# Fitting a nanobody to a bacterial helix-turn-helix regulator

A surface that mixes charged side chains, hydrophobic patches and exposed backbone is an awkward one to bind. A partner has to cover the hydrophobic parts while compensating each polar group it takes out of water. The site on this target, a bacterial helix-turn-helix transcriptional regulator, poses that problem across its helices and loops.

Target sequence: METWMAQPDLDEIDVATILQALADPTRLRIVRLLDQVEEATCTALDLPVKVSTVSHHVNILRHSGVVSTRIEGTSRPSRLRRDDLERRFPGLLSSILTAKPPRDSEEPTALSKPG

Starting nanobody sequence: EVQLLESGGGEVQPGGSLRLSCAASGFTFSDSDMSWYRQAPGKQREWVSVISWWGERAYAESVKGRFTISRDNAKNTLYLQMSSLRAEDTAVYYCAKAKQRSGRLVGPSDYYWGQGTLVTVKP

Computed backbone of the complex, before any changes:
Amino acid sequence: METWMAQPDLDEIDVATILQALADPTRLRIVRLLDQVEEATCTALDLPVKVSTVSHHVNILRHSGVVSTRIEGTSRPSRLRRDDLERRFPGLLSSILTAKPPRDSEEPTALSKPG
Amino acid sequence: EVQLLESGGGEVQPGGSLRLSCAASGFTFSDSDMSWYRQAPGKQREWVSVISWWGERAYAESVKGRFTISRDNAKNTLYLQMSSLRAEDTAVYYCAKAKQRSGRLVGPSDYYWGQGTLVTVKP
């Protein structure tokens, strides 16, 4: 039996709530990373913030209805509520996730040197 | 046609290091998120790491802190720097590109795969 942390019924969530949750740059980055995997813990995400800050943002995403978080012992893996979001807001998540970030300020200056 | 070609595998001692490369062609590499997977003998293929096209990364807990994913968009190449290697890291490592940027990525048919490169960590 899987145990899930509390999350809203999306039928009770306005689209503005989803948009507000995704308007934060860190939360958008978390969602983009979660889109690339089935699920991930906060420690799996390599973001330039503390794990406690990632956890805070994941909690915001969960309360907005974007993310589900599963309880597995001491582990708290999260995943996108893809099917639920698509059912409630057709096309919303996919449109946001296929949008390119702004050019020039981030592209290729973040390239790491090969080892 | 999407092509992914891994290289850099080999035999190493426990605690050793290797750097894997994946040469990519047939798509706009700089616009794509890229992943590494691995498959040990008799086991299911498992996710190792992902890097977004703008450089954000995630790692499986079993490799976090030991492996570093990176990319060089000028060379259309994905990298995996592996260090502190252990016997359980022995596997064929695969470069992967999701067929869809967004959607459910649950099985092997959702990805383009390379041929794989074997990493063996000696006992």
């Amino acid at each position: 039996m899987e145990t899930w942390m509390a999350q809203p019924d999306l039928d009770e969530i306005d689209v503005a709530t989803i948009l507000q949750a995704l308007a934060d740059p860190t939360r958008l980055r978390i969602v983009r990373l979660l889109d690339q995997v089935e699920e991930a813990t906060c420690t799996a995400l390599d973001l330039p913030v503390k794990v406690s800050t990632v956890s805070h943002h994941v909690n915001i995403l969960r309360h907005s209805g974007v993310v589900s978080t599963r309880i597995e012992g001491t582990s708290r893996p999260s995943r996108l509520r893809r099917d639920d979001l698509e059912r409630r807001f057709p096309g919303l998540l996919s449109s946001i996730l296929t949008a390119k970030p702004p050019r020039d300020s981030e592209e290729p200056t973040a390239l790491s040197k090969p080892g | 046609e999407v092509q992914l070609l891994e290289s850099g595998g080999g035999e190493v001692q426990p605690g050793g290091s290797l750097r894997l490369s994946c040469a990519a062609s047939g798509f706009t590499f700089s616009d794509s998120d890229m992943s590494w997977y691995r498959q040990a003998p008799g086991k299911q293929r498992e996710w190792v790491s992902v890097i977004s096209w703008w450089g954000e990364r995630a790692y499986a807990e079993s490799v976090k802190g030991r492996f570093t994913i990176s990319r060089d968009n000028a060379k259309n190449t994905l990298y995996l720097q592996m260090s502190s290697l252990r016997a359980e890291d022995t596997a064929v490592y695969y470069c992967a590109k999701a067929k869809q940027r967004s959607g459910r990525l649950v099985g092997p048919s959702d990805y383009y795969w390379g041929q794989g490169t074997l990493v063996t960590v000696k006992p």

All structures and binding outcomes here are computed predictions, and none is measured at the bench. Numbering is sequential along each chain and follows no antibody scheme. Every edit is in the binder, and each variant is built on and compared with the reference, the best design so far.

## CDR2 and the target loop around D46

We begin with R to T at position 57 and S to R at position 102. Binder R57 pairs backbones with target D46, packs against it and forms a salt bridge to it, while S102 in CDR3 only grazes target D35, S94, L97 and T98. Compared with the reference, the pair produces looser predicted binding. No reliable pose emerges, so the contacts cannot apportion blame.

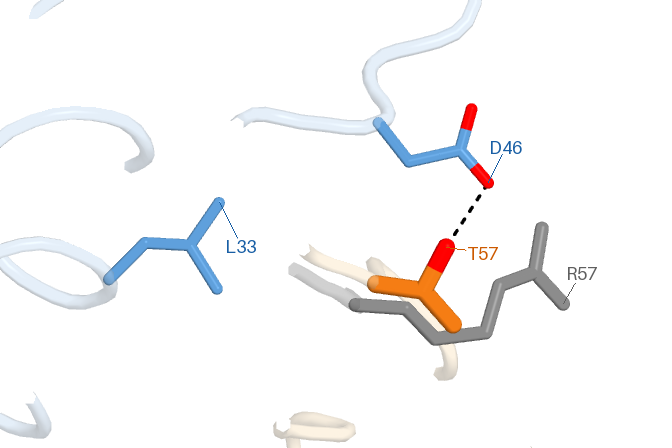
R to T at position 57 is shown near target L33 and D46, with the old side chain gray, the new one orange and target residues blue. These views use one predicted model apiece and draw its polar contacts as dashes; the text goes by what most predictions agree on, which may be fewer bonds.

Next comes R to T at position 57 alone, replacing the same partner of target D46. Applied to the reference, it is predicted to disfavor binding. The pose is again uncertain, but threonine cannot form a salt bridge, which is the likely cost.

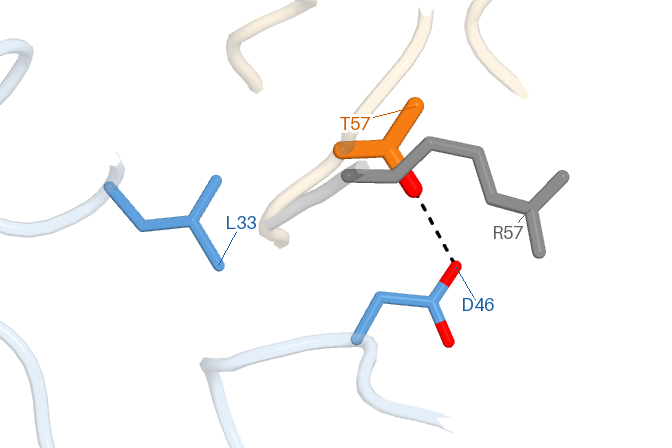
R to T at position 57 is shown with target L33 and D46.

Another variant combines V to Y at position 50 with L to I at position 105, where both original residues rest against target Q36. Its modelled binding underperforms the reference. There is no dependable pose to inspect. Tyrosine may crowd the interface, though either edit could be responsible.

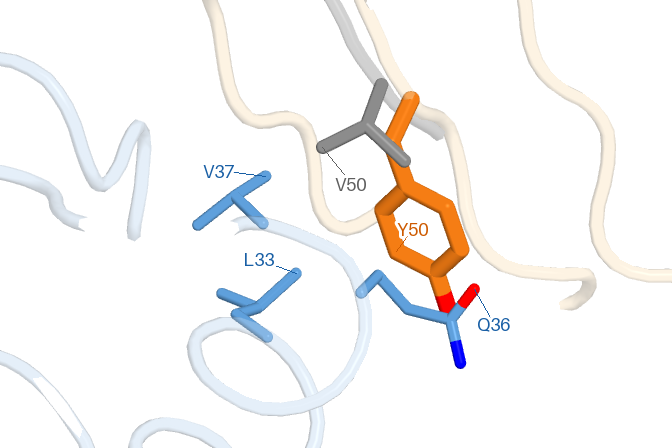
V to Y at position 50 is shown with target L33, Q36 and V37.

Y to F at position 59 alters a residue that packs against target D46 and makes a backbone hydrogen bond with target A44. The edit produces about equivalent predicted binding, and the reference stays. F59 keeps both interactions, suggesting that the hydroxyl is dispensable.

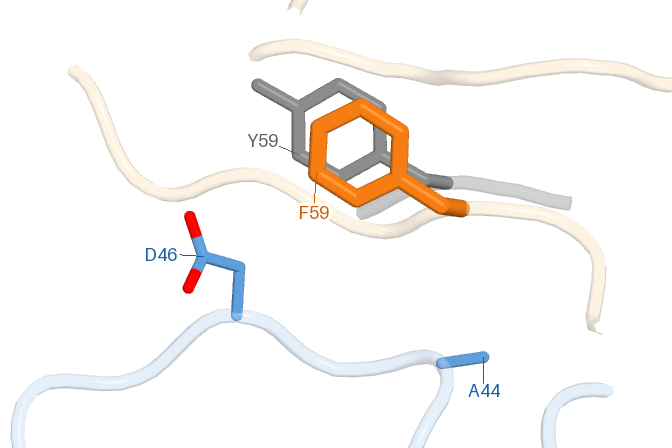
Y to F at position 59 is shown with target A44 and D46.

Y to D at position 59 replaces the whole ring that lies against target D46. It is roughly binding-neutral in the prediction and is not kept. D59 loses the packing but holds the bond to target A44, so this position probably contributes mainly through its backbone.

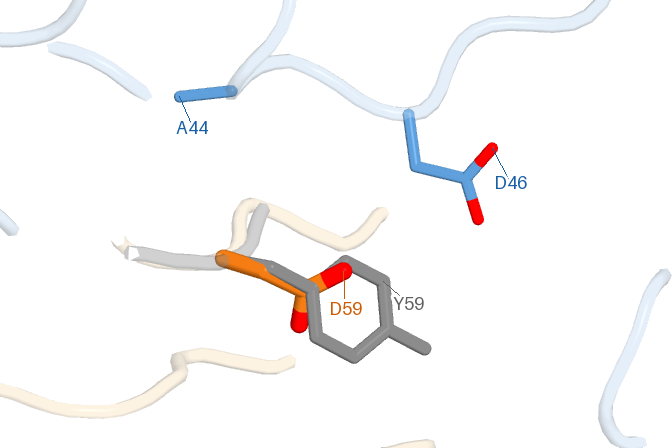
Y to D at position 59 is shown with target A44 and D46.

## The helical face

G to H at position 103 adds a side chain to a CDR3 residue whose backbone hydrogen-bonds to target R82. The variant's computed binding falls below the reference. It cannot be placed with confidence, perhaps because the loop needs glycine's small size or conformational freedom.

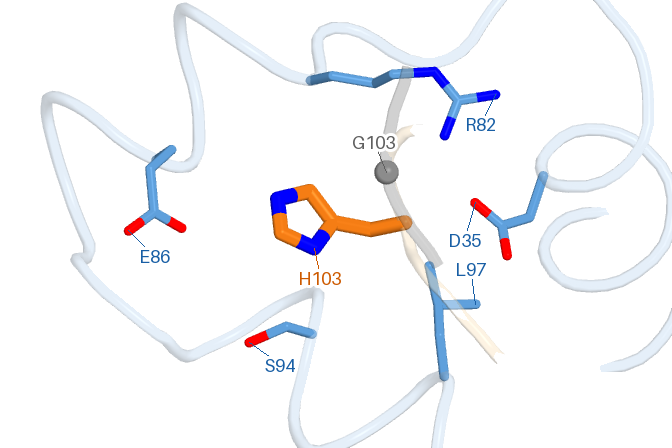
G to H at position 103 is shown with target D35, R82, E86, S94 and L97.

V to Q at position 50 changes the valine lying against target Q36, this time alone. It produces looser predicted binding than the reference, with no trustworthy pose. A preference for a compact hydrophobic residue would fit both this and the tyrosine variant.

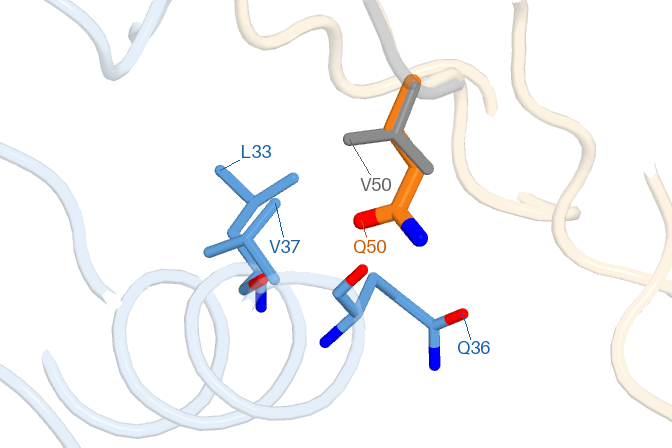
V to Q at position 50, laid onto the earlier design's pose, is shown with target L33, Q36 and V37.

E to D at position 56 shortens a side chain that forms a salt bridge with target R29 and packs against R29 and L33. The edit is predicted to favor binding strongly, and this variant becomes the reference. D56 retains those contacts and adds target L47, while binder W54 now meets target R29 and binder K64 packs against target T43. The shorter acid probably lets CDR2 sit closer without giving up the charge pair.

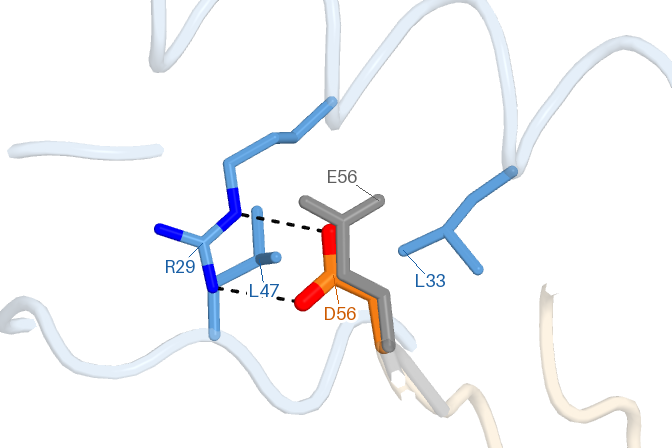
E to D at position 56 is shown with target R29, L33 and L47.

The next variant pairs D to E at position 56 with S to R at position 102. D56 engages target R29, L33 and L47, and S102 now leans on target S94. Predicted binding underperforms the reference by a wide margin. The pose shifts, E56 keeps the salt bridge but loses target L47, and R102 finds no stable partner. Restoring glutamate could explain the drop, leaving the arginine's share unknown.

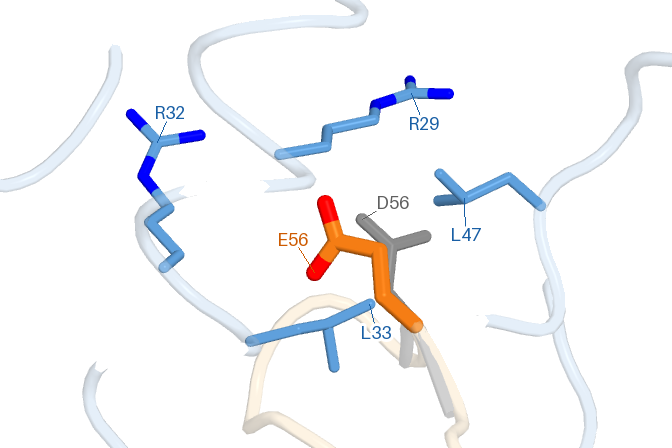
D to E at position 56 is shown with target R29, R32, L33 and L47.

D to S at position 56 puts a hydroxyl in place of the carboxylate facing target R29. Compared with the reference, it produces far looser predicted binding. The pose is unresolved, but shortness alone seems insufficient without the negative charge.

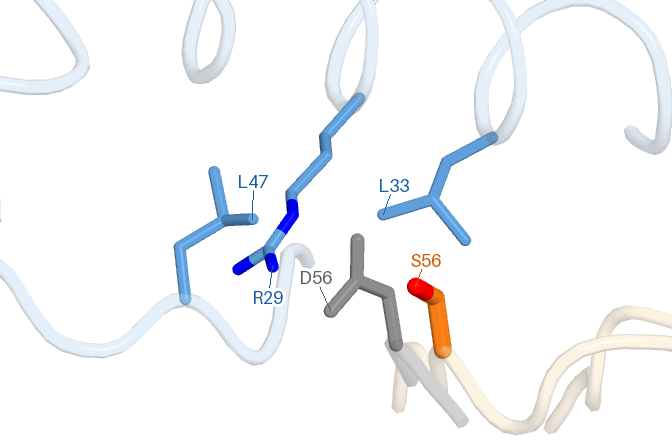
D to S at position 56 is shown with target R29, L33 and L47.

## CDR3 and CDR2 around the Q36 helix

L to G at position 105 removes a side chain that packs against target Q36. This is predicted to favor binding, and the edit joins the reference. G105 has no persistent contact, but binder V106 now packs against target V37, and binder Y111 hydrogen-bonds to the backbone of target Q36. Binder W54 lets go of target R29, and binder R104 loses its salt bridge to target D83. Glycine may let CDR3 settle into a better overall arrangement.

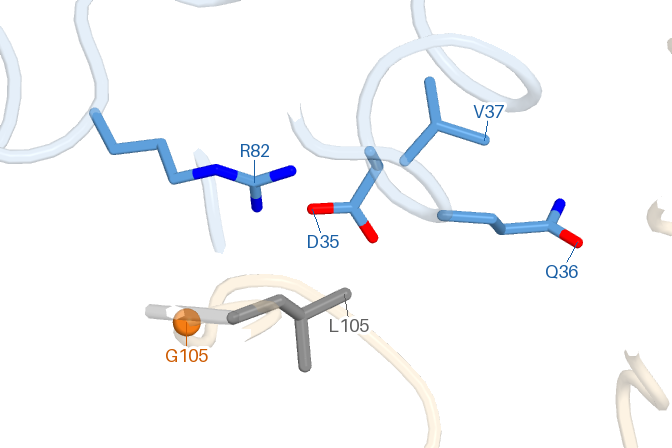
L to G at position 105 is shown with target D35, Q36, V37 and R82.

R to Q at position 57 comes together with G to N at position 103. R57 holds target D46 by backbone pairing, packing and charge, and the G103 backbone now bonds to target D35. The variant's modelled binding trails the reference. Both backbone bonds survive, but Q57 loses the salt bridge and packing. That is a plausible cause, although the asparagine may contribute.

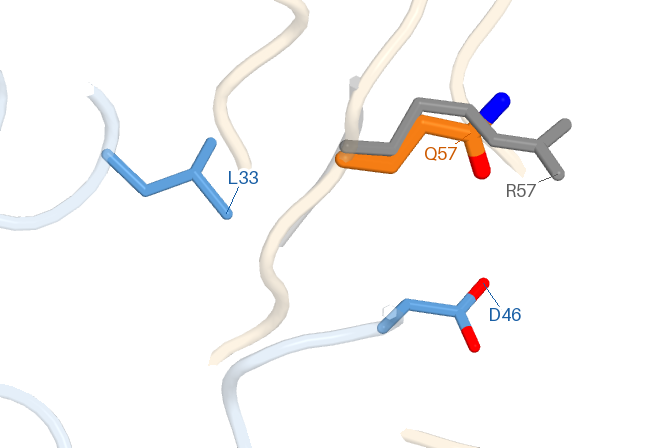
R to Q at position 57 is shown with target L33 and D46.

S to R at position 52 enlarges a residue that only brushes target Q36. It produces much looser computed binding than the reference. R52 bonds to the backbone of target R32 and packs against target L33 and Q36. Meanwhile binder R104 moves onto target D35, Q36 and V37, and binder V106 and Y111 lose their contacts there. The arginine seems to gain its contacts by disturbing CDR3.

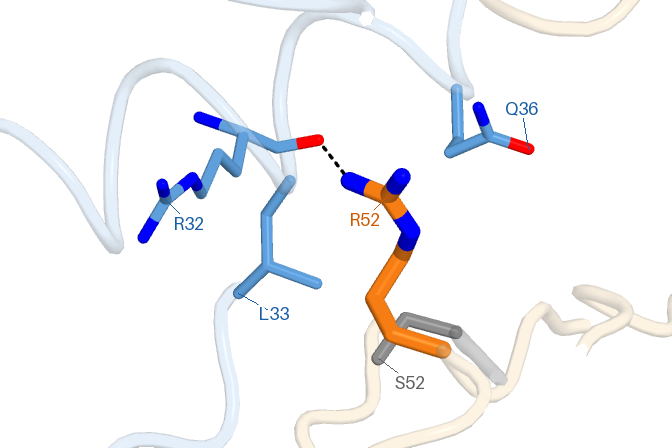
S to R at position 52 is shown with target R32, L33 and Q36.

D to Y at position 56 replaces the acid that pairs with target R29 and touches L33 and L47. The edit is predicted to disfavor binding strongly. No convincing pose results, which fits a site that wants both a short side chain and a negative charge.

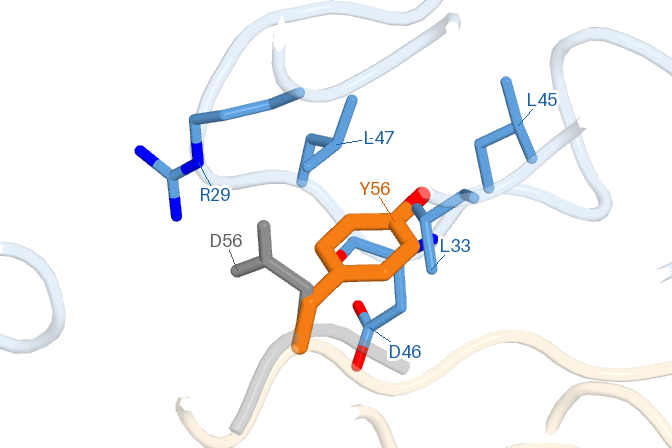
D to Y at position 56, laid onto the earlier design's pose, is shown with target R29, L33, L45, D46 and L47.

In CDR3, S to G at position 102 is combined with V to K at position 106. Here S102 rests on target L97, and V106 on target Q36, V37 and E38. The variant's predicted binding outperforms the reference, and both edits are carried forward. The G102 backbone bonds to target D35, and K106 forms a salt bridge with D35 and bonds to its backbone, despite sitting near the like charge of target R82. Binder G103 switches from target D35 to S94, while binder R101 and R104 reach target L97 and E86, respectively. The loop appears better seated, though this variant cannot separate the two edits.

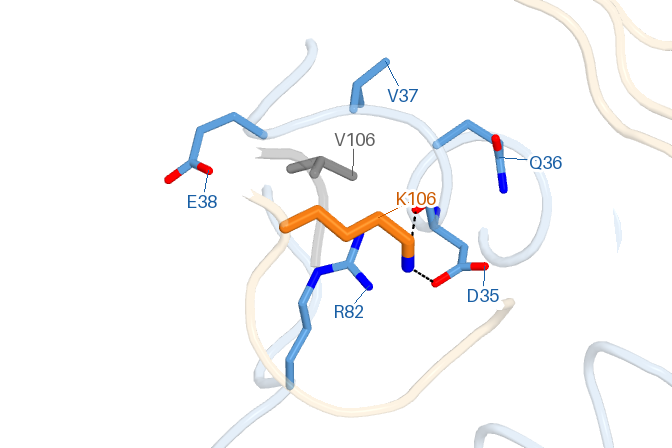
V to K at position 106 is shown with target D35, Q36, V37, E38 and R82.

## The surroundings of target D46 and D35

R to Y at position 57 puts a ring in place of the side chain salt-bridged to target D46. Compared with the reference, it produces looser predicted binding. Y57 keeps the backbone pairing and packs against target D46 and P114, but the salt bridge goes, as does binder Y59's packing on D46. As with threonine and glutamine, the missing charge is the likely explanation.

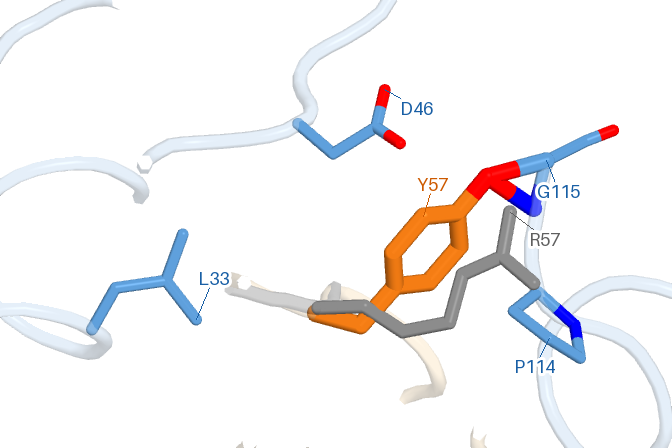
R to Y at position 57 is shown with target L33, D46, P114 and G115.

G to S at position 102 restores serine where the glycine backbone bonds to target D35. Applied to the reference, it strongly disfavors binding in the prediction. S102 also bonds to D35, but the pose shifts. Binder G103 returns from target S94 to D35, and the packing on target L97 and E86 disappears. With binder K106 present, glycine therefore matters, probably because it permits this loop conformation.

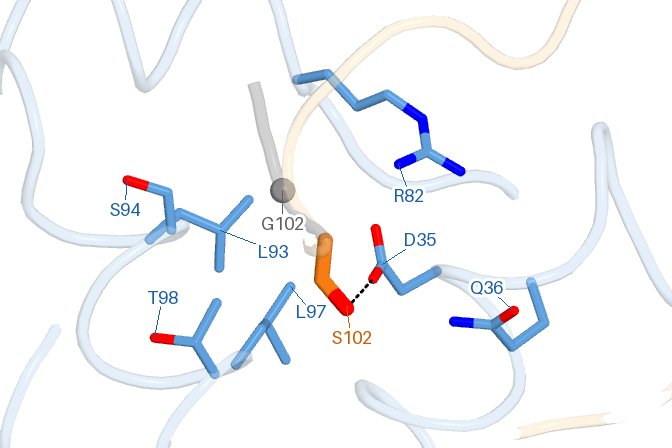
G to S at position 102 is shown with target D35, Q36, R82, L93, S94, L97 and T98.

S to K at position 52 lengthens a residue with no lasting target contact in the reference. The variant's computed binding falls far below the reference, and its pose is uncertain. Taken with the arginine result, this suggests that a long, positive side chain is poorly accommodated here.

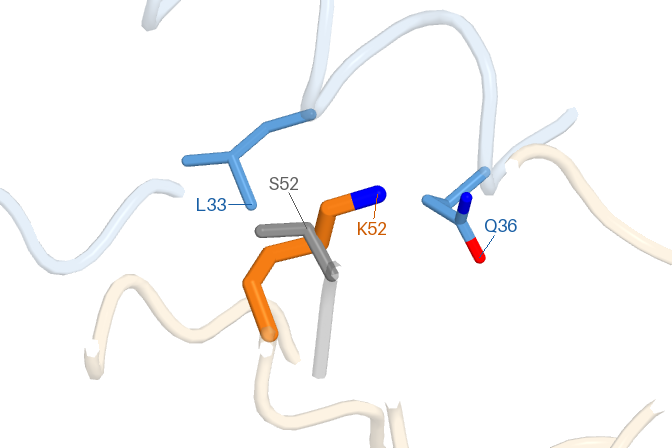
S to K at position 52 is shown with target L33 and Q36.

A to F at position 58 adds a ring to the methyl group that lies against target L45. It produces far looser predicted binding than the reference. No reliable pose shows why, but the bulk could pry apart the backbone pairing on either side.

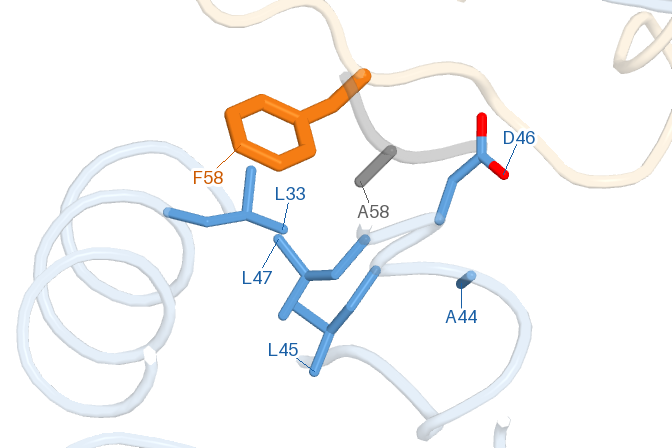
A to F at position 58 is shown with target L33, A44, L45, D46 and L47.

## The whole interface

The best design of the series carries E to D at position 56, S to G at position 102, L to G at position 105 and V to K at position 106. Its predicted binding is far better than that of the starting design, and its interface is modelled with confidence.

Final sequence: EVQLLESGGGEVQPGGSLRLSCAASGFTFSDSDMSWYRQAPGKQREWVSVISWWGDRAYAESVKGRFTISRDNAKNTLYLQMSSLRAEDTAVYYCAKAKQRGGRGKGPSDYYWGQGTLVTVKP

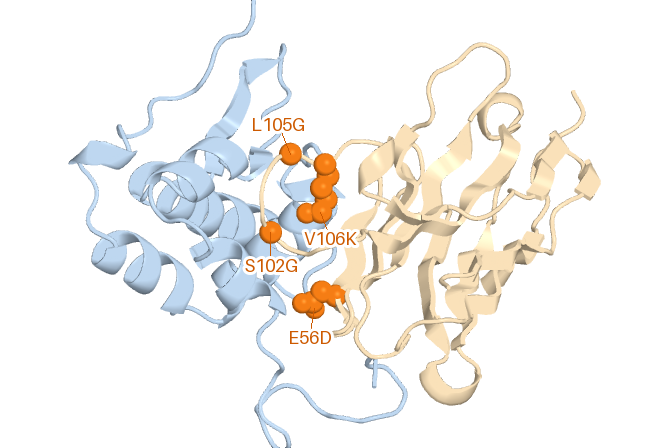
The whole final complex is shown with the target pale blue, the binder pale orange and the side chains that differ from the start as orange spheres.

In CDR2, the predictions favor a close fit with matched charges: aspartate at 56 for target R29, arginine at 57 for target D46, and a small residue at 58 against target L45. Binder positions 57 and 59 pair with the target loop's backbone, and 59 tolerates quite different side chains. Position 50 appears to want a compact hydrophobic residue against target Q36, and 52 a small one. Binder D31, D33, W47, W53, W54, E61 and K64 also contact the target, but their preferences are untested.

In CDR3, the predictions favor glycines at 102, 103 and 105, whose backbones bond to target D35, S94 and D83, respectively, in the final design. Lysine at 106 complements target D35, although its own contribution is never isolated. They argue against bulk at 50 or 58, long positive side chains at 52, a longer or neutral residue at 56, and loss of the positive charge at 57.